Side-chain substitutions in a minibinder against a PadR domain protein

The target was the transcription regulator PadR N-terminal domain-containing protein from Chloroflexota.

Target sequence: MPRHRRGWGMGGSGKQEERHSPLSISLLEPALLVLLKEQPRHGYTLLVDLGTMGISAIHPSVVYRTLREMEELDWIQSDWETDQTQGPPRRNYGLTVQGEDALQYWQQELSKTNGLIANLLGRIKN

Starting binder sequence: FDEKKLQKRIKKLAKEMKKTVTPEMEEPDMYDRAEDYMDKGEDILKELFKEQGVKDKELFEELYDNVFFFMLDSIVEEFLKVKAEAQ

Co-folded model of the target and the binder:
């Protein structure tokens, strides 16, 4: 089932499918939850910090779409900053109580996955 | 669902967004601008779904992705063009 349409006049390149590592996509949600548990952040800051964590092969549109989905699930919430700056409004993302619960689930899953990865690597080396 | 009507509305919105790009704009400002206009793009999509009586959630999500990709690619393209011309 296609997730996007060709022929929108967008230059004809494939969307996110050409630009994603399957492993990076699998870690995107828990990575975003971790970053927002540390502190509230703007969308651009999340893009930069994902790269700093080593999750850098993801198109920004995928990150923003994931944030929208997480907000629909009530894992995160956002507000437009109403400061008196002369620049465009900035959206600030924060973790919710439901997001804290989701992160606890991910902590358990990440721990299990880390063990599996370590086992696989050990068996490859011998 | 009348996707051509959506595309026309979104292309007009993207044209408006691109007019806000300046040589002084930096990358963080570009992404903030894209987020702002994506809210407007989503509003257009919701409006057209309501206007046409469409209630297909899977179609909505697919079109949302198409709009998002288009808007972000549009402003990134304009940002790079404006920066190159200023050099």
């Amino acid at each position: 089932m296609p997730r996007h349409r060709r022929g929108w006049g967008m230059g004809g390149s494939g969307k996110q499918e050409e630009r994603h590592s399957p492993l990076s996509i699998s870690l995107l949600e828990p990575a975003l939850l971790v970053l927002l548990k540390e502190q509230p952040r703007h969308g651009y800051t999340l893009l930069v910090d994902l790269g700093t964590m080593g999750i850098s092969a993801i198109h920004p549109s995928v990150v923003y779409r994931t944030l929208r989905e997480m907000e629909e699930l009530d894992w995160i919430q956002s507000d437009w900053e109403t400061d008196q700056t002369q620049g465009p409004p900035r959206r600030n993302y924060g973790l919710t109580v439901q997001g804290e619960d989701a992160l606890q689930y991910w902590q358990q899953e990440l721990s299990k996955t880390n063990g599996l990865i370590a086992n696989l690597l050990g068996r490859i080396k011998n | 669902f009348d996707e051509k009507k959506l595309q026309k509305r979104i292309k007009k919105l993207a044209k408006e967004m691109k007019k806000t790009v300046t040589p002084e704009m930096e990358e963080p400002d570009m992404y903030d601008r894209a987020e702002d206009y994506m809210d407007k793009g989503e509003d257009i999509l919701k409006e057209l779904f309501k206007e046409q009586g469409v209630k297909d959630k899977e179609l909505f999500e697919e079109l949302y992705d198409n709009v998002f990709f288009f808007m972000l690619d549009s402003i990134v393209e304009e940002f790079l063009k404006v920066k190159a011309e200023a050099q």

All structures and binding effects here were computed, not measured, and may be mistaken.

The first round tested L72T, and its predicted effect on binding was strongly detrimental. Leu72, in the binder's third helix, had rested against the target's Pro60 and Ser61. With threonine there, the binder could not be placed reliably on the target. The shorter, more polar side chain probably covered this patch poorly.

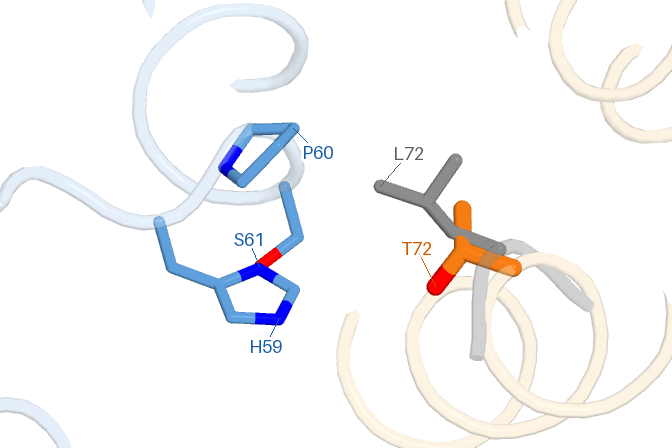
L72T beside target His59, Pro60 and Ser61, with the old side chain in gray, the new one in orange and target residues in blue. Throughout, dashed lines are the polar contacts of just the one model drawn; some don't hold up in repeat predictions, and the text doesn't count them.

Round two combined I10V and L72A, which gave far looser predicted binding than the running best, still the starting design. Ile10, in the binder's first helix, had touched the target's Trp8. Both substitutions trimmed hydrophobic side chains, and again no dependable complex emerged. The loss could not be assigned to either alone.

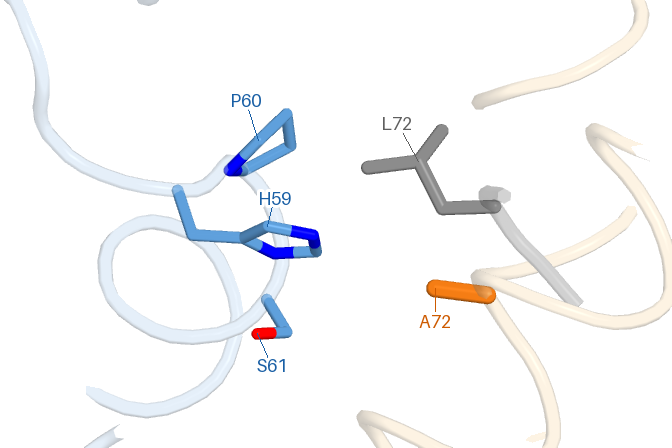
L72A with target His59, Pro60 and Ser61.

Carrying E35S in round three, the binder was expected to attach much less firmly. Glu35, in its second helix, had lain against the target's Tyr64 and Arg91 and hydrogen-bonded to target Tyr93. Serine left the binding mode uncertain, plausibly because it was too short to reach those partners.

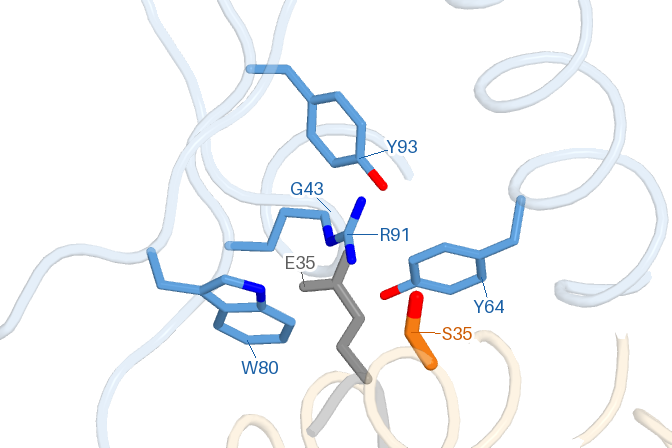
E35S among target Tyr64, Trp80, Arg91 and Tyr93.

In round four, the prediction placed L72F far above the running best. Where leucine had met the target's Pro60 and Ser61, phenylalanine met His59 and Pro60. A broad aromatic face can pack well against histidine and proline rings, which may explain the gain. Elsewhere, binder Met38 came against target Ser61 and Tyr64, and binder Glu35 formed a salt bridge with target Arg68, although binder Asp39 let go of target Trp80. L72F was carried forward.

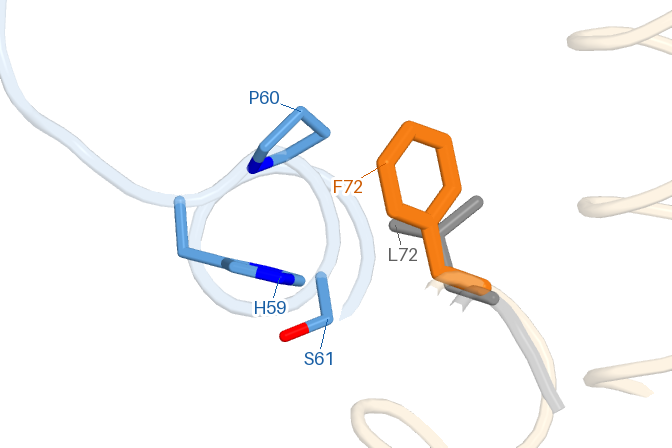
L72F next to target His59, Pro60 and Ser61.

The modelled effect of E3K, in round five, was neutral. In the running best, Glu3 of the first helix had made a salt bridge with the target's Arg6 and a hydrogen bond to its Trp8. Lysine reversed the charge and found no lasting partner, suggesting that those polar contacts contributed little. The substitution was not kept.

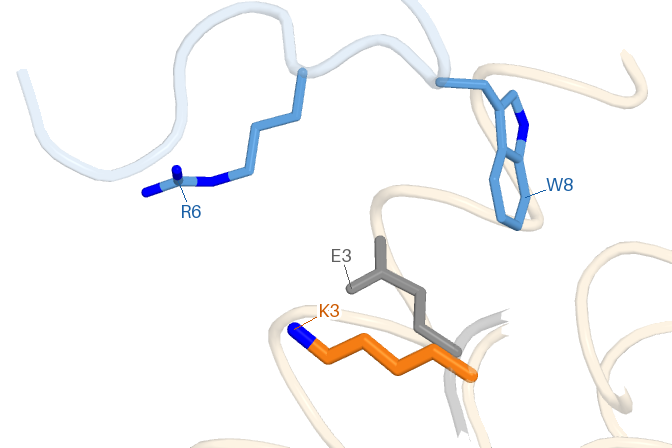
E3K near target Arg6 and Trp8.

Round six paired Y31F with E62K and produced looser predicted binding than the running best. Phenylalanine at position 31, in the second helix, retained tyrosine's contacts with the target's Tyr44, Leu47 and Pro60 and also reached target Tyr64. Lysine at position 62, in the third helix, gave up glutamate's salt bridge with target Arg6. Either the missing hydroxyl or the charge reversal beside a basic stretch of the target could have been responsible, and both substitutions were dropped.

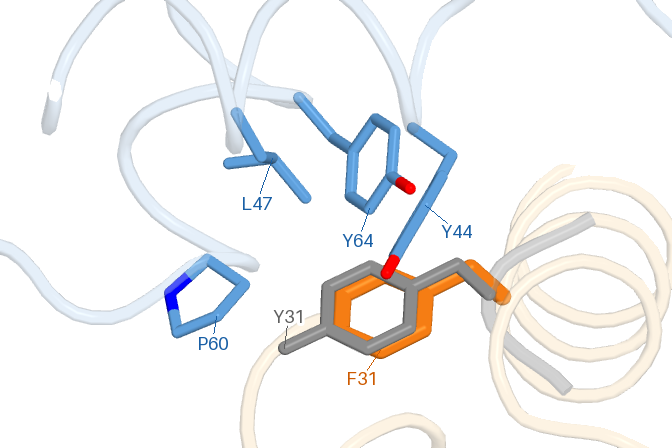
Y31F among target Tyr44, Leu47, Pro60 and Tyr64.

With Q7I in round seven, the binder was predicted to hold the target much less firmly. This first-helix position touched the target's Trp8 as either glutamine or isoleucine, so the local contacts did not explain the result. Farther away, binder Glu35 lost target Arg68 and Tyr93, while binder Asp39 regained target Trp80. The binder kept Gln7.

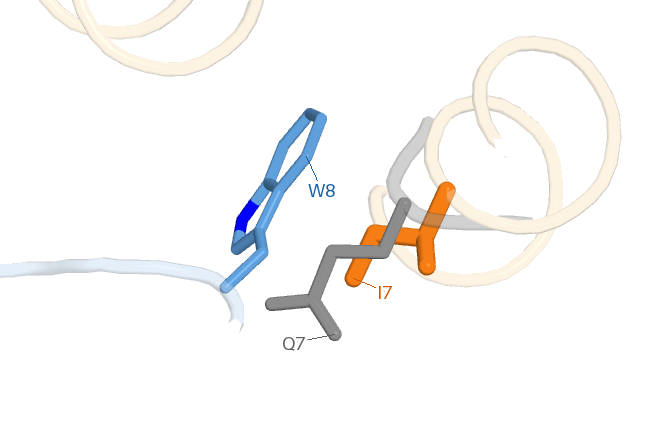
Q7I beside target Trp8.

Round eight introduced Q7F and S74F, and the computed ranking put the pair far below the running best. Binder Gln7 had leaned on target Trp8, and Ser74, in the binder's third helix, had grazed target Met10. Neither phenylalanine made a stable contact, and the binder shifted on the target, breaking the salt bridge from its Glu35 to target Arg68. The added bulk may have fitted poorly at one or both sites, and neither substitution was retained.

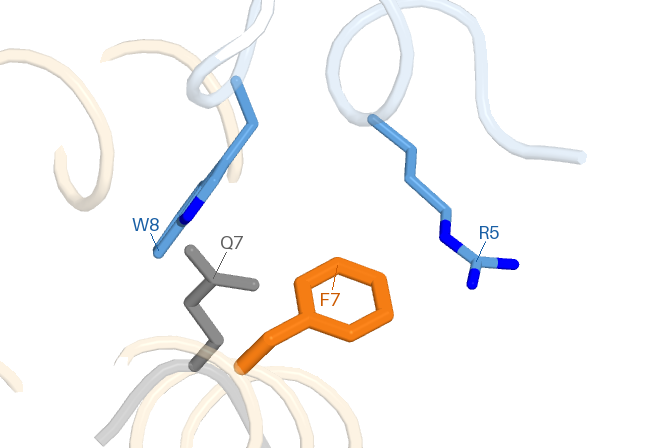
Q7F with target Arg5 and Trp8.

In round nine, the joint effect of D36E and F69H was predicted to be favorable. Asp36, in the binder's second helix, had only brushed target Trp80, whereas the longer glutamate lay against target Pro89. Phe69, in the binder's third helix, had contacted the target's Arg5, His59, Ser61 and Val62. Histidine stayed against His59 and hydrogen-bonded to Ser61, so a ring with polar atoms may have suited this partly polar surface. Neither substitution was tested alone, and both joined L72F in the running best.

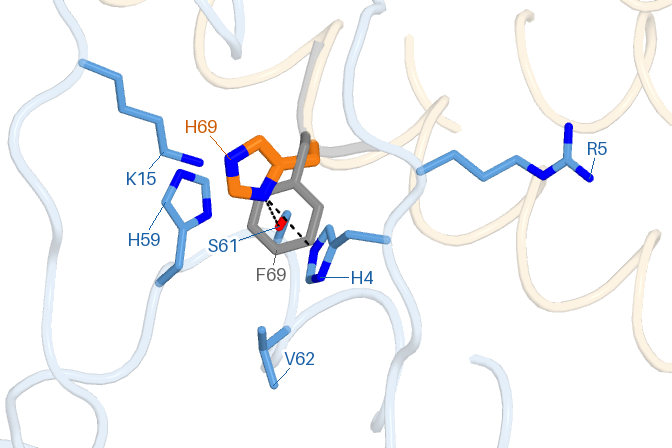
F69H with nearby target residues, including Arg5, His59, Ser61 and Val62.

Compared with that design, Y64R in round ten gave roughly equivalent modelled binding. The binder's own Tyr64, in its third helix, had rested on target Arg65, and arginine instead formed a salt bridge with target Glu72. Binder Glu61 meanwhile lost its salt bridge to target Arg65. Gains and losses apparently balanced, and the tyrosine stayed.

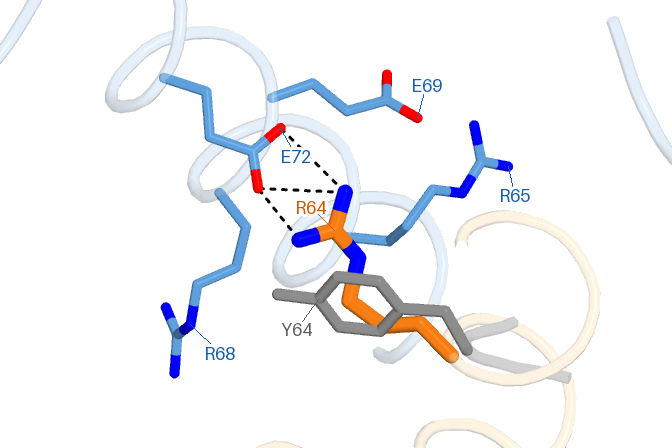
Y64R near target Arg65, Arg68, Glu69 and Glu72.

Bearing E42M and E62D in round eleven, the binder was expected to attach about as firmly as before. Its Glu42, in the second helix, had made only glancing contact with target Arg68, and methionine made none that lasted. Shortening binder Glu62 to aspartate preserved the charge but reduced a salt bridge with target Arg5 to a faint touch. These contacts seemed dispensable, and the running best was unchanged.

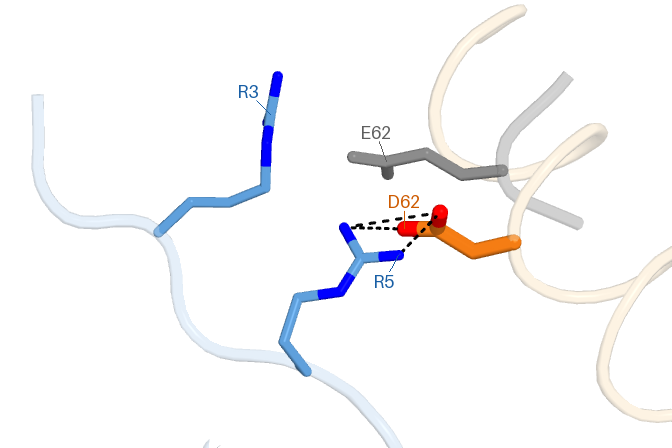
E62D beside target Arg3 and Arg5.

The prediction for Y31Q, in round twelve, fell far below the running best. Binder Tyr31 had nestled among the target's Tyr44, Leu47, Pro60 and Tyr64, and with glutamine no trustworthy arrangement of the complex was found. A flexible amide was probably a poor replacement for a ring in this hydrophobic cluster, where phenylalanine had at least preserved the packing.

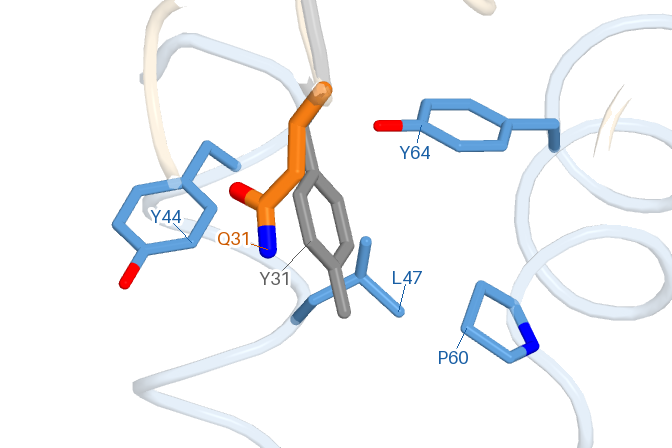
Y31Q, laid onto the earlier design's pose, with target Tyr44, Leu47, Pro60 and Tyr64.

Round thirteen tested D39L, and its computed effect on binding was favorable. Asp39, in the binder's second helix, had formed salt bridges with the target's Arg68 and Arg91 and a hydrogen bond to its Trp80. Leucine packed against the same residues, while target Arg68 traded its salt bridge with binder Glu35 for one with binder Glu42. The indole ring and the arginine stems offer nonpolar surface, which leucine may have covered without the cost of stripping water from a carboxylate. D39L was carried forward.

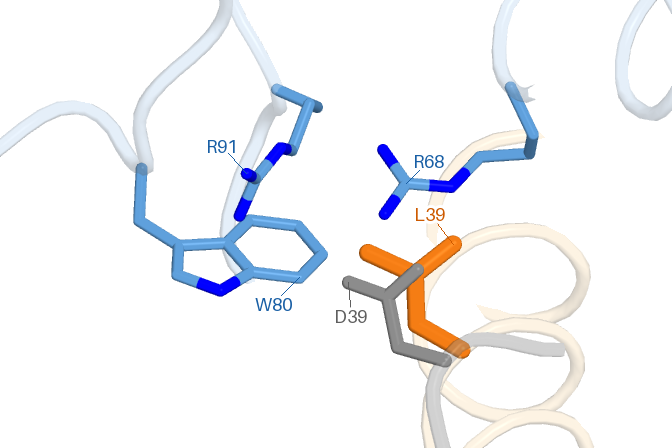
D39L among target Arg68, Trp80 and Arg91.

Set against this running best, E27L in round fourteen yielded much the same predicted binding. Glu27, early in the binder's second helix, had lain against target Tyr44, which leucine scarcely reached. Added hydrophobicity seemed to offer nothing without close packing, and the glutamate remained.

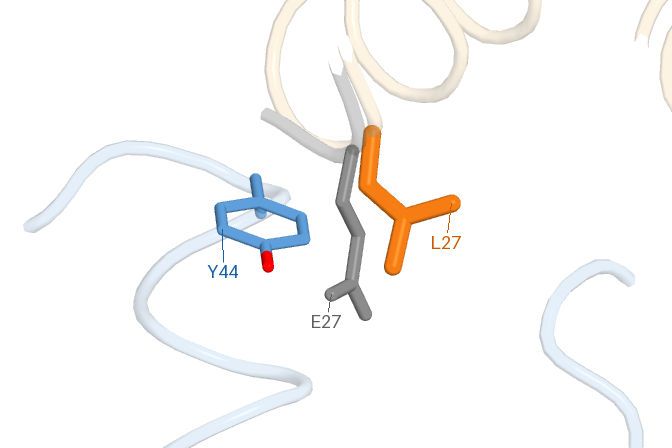
E27L next to target Tyr44.

With L39Q and F72V in round fifteen, the binder was predicted to attach far less firmly. Glutamine lost leucine's packing against target Arg68 and Trp80 and only skimmed target Arg91. Valine still touched target His59 and Pro60, though with a smaller side chain, and binder Met38 came away from target Ser61 and Tyr64. Reduced nonpolar coverage at both sites was a likely cause, but their shares could not be separated. Neither was kept.

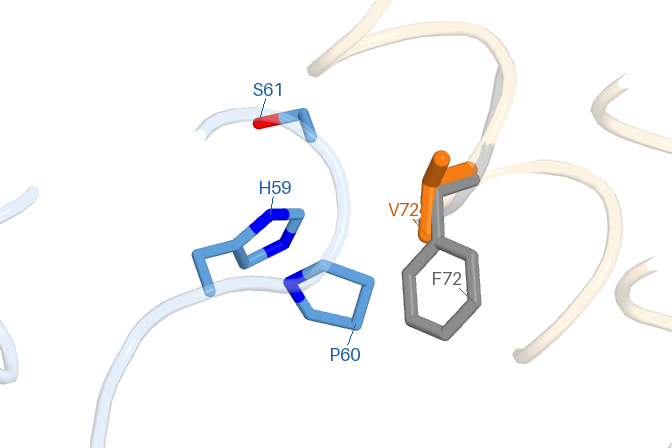
F72V with target His59, Pro60 and Ser61.

In round sixteen, modelling placed E3Q with N66W about level with the running best. Binder Glu3 had lightly touched target Trp8, and Asn66, in the binder's third helix, had packed against it. Neither replacement held a contact, and the binder's Leu6, Gln7 and Ile10 also parted from Trp8, suggesting that this patch added little. The pair was not adopted.

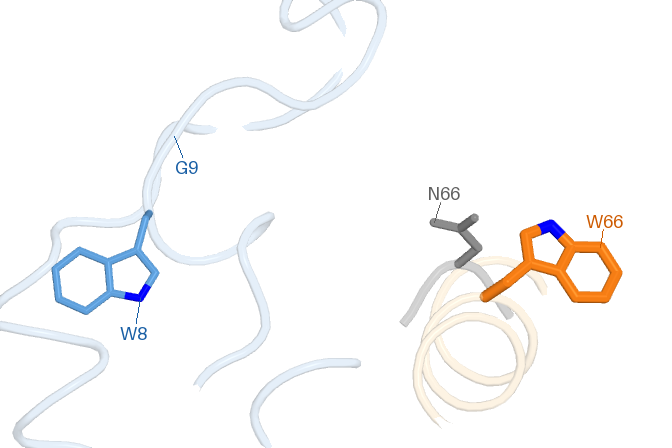
N66W near target Trp8 and Gly9.

The best design overall was that of round thirteen, which carried D36E, D39L, F69H and L72F. It had a confidently modelled interface and was predicted to bind far better than the start.

Final binder sequence: FDEKKLQKRIKKLAKEMKKTVTPEMEEPDMYDRAEEYMLKGEDILKELFKEQGVKDKELFEELYDNVFHFMFDSIVEEFLKVKAEAQ

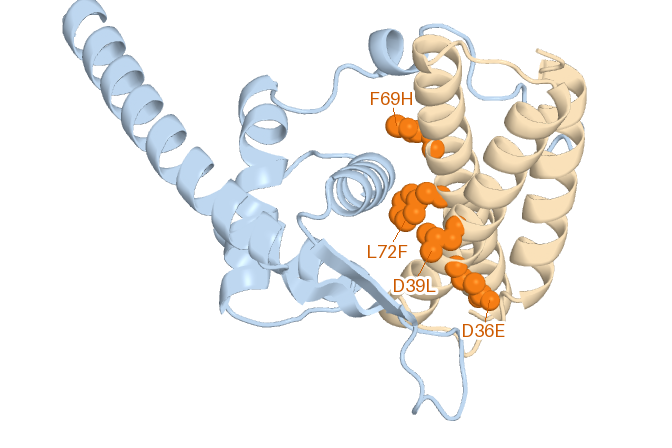
The whole final complex, with the target in pale blue, the binder in pale orange and the side chains that differ from the start as orange spheres.

The predictions favored a binder whose second and third helices carried the interface. They favored a large aromatic residue at position 72 against target His59 and Pro60, tyrosine at 31 against target Tyr44, Leu47 and Pro60, glutamate at 35 reaching target Tyr93, and leucine at 39 across target Arg68, Trp80 and Arg91. Histidine at 69, hydrogen-bonded to target Ser61, and glutamate at 36, against target Pro89, were favored as a pair.

The predictions disfavored small side chains at binder position 72, serine at 35 and glutamine at 31. Both variants with a hydrophobic replacement for binder Gln7 also fared much worse, for unclear reasons. The substitutions tried at binder positions 3, 27, 42, 64 and 66 made little difference. On the whole, predicted binding responded more to close packing on the target's rings and nonpolar surfaces than to salt bridges at the edge of the site.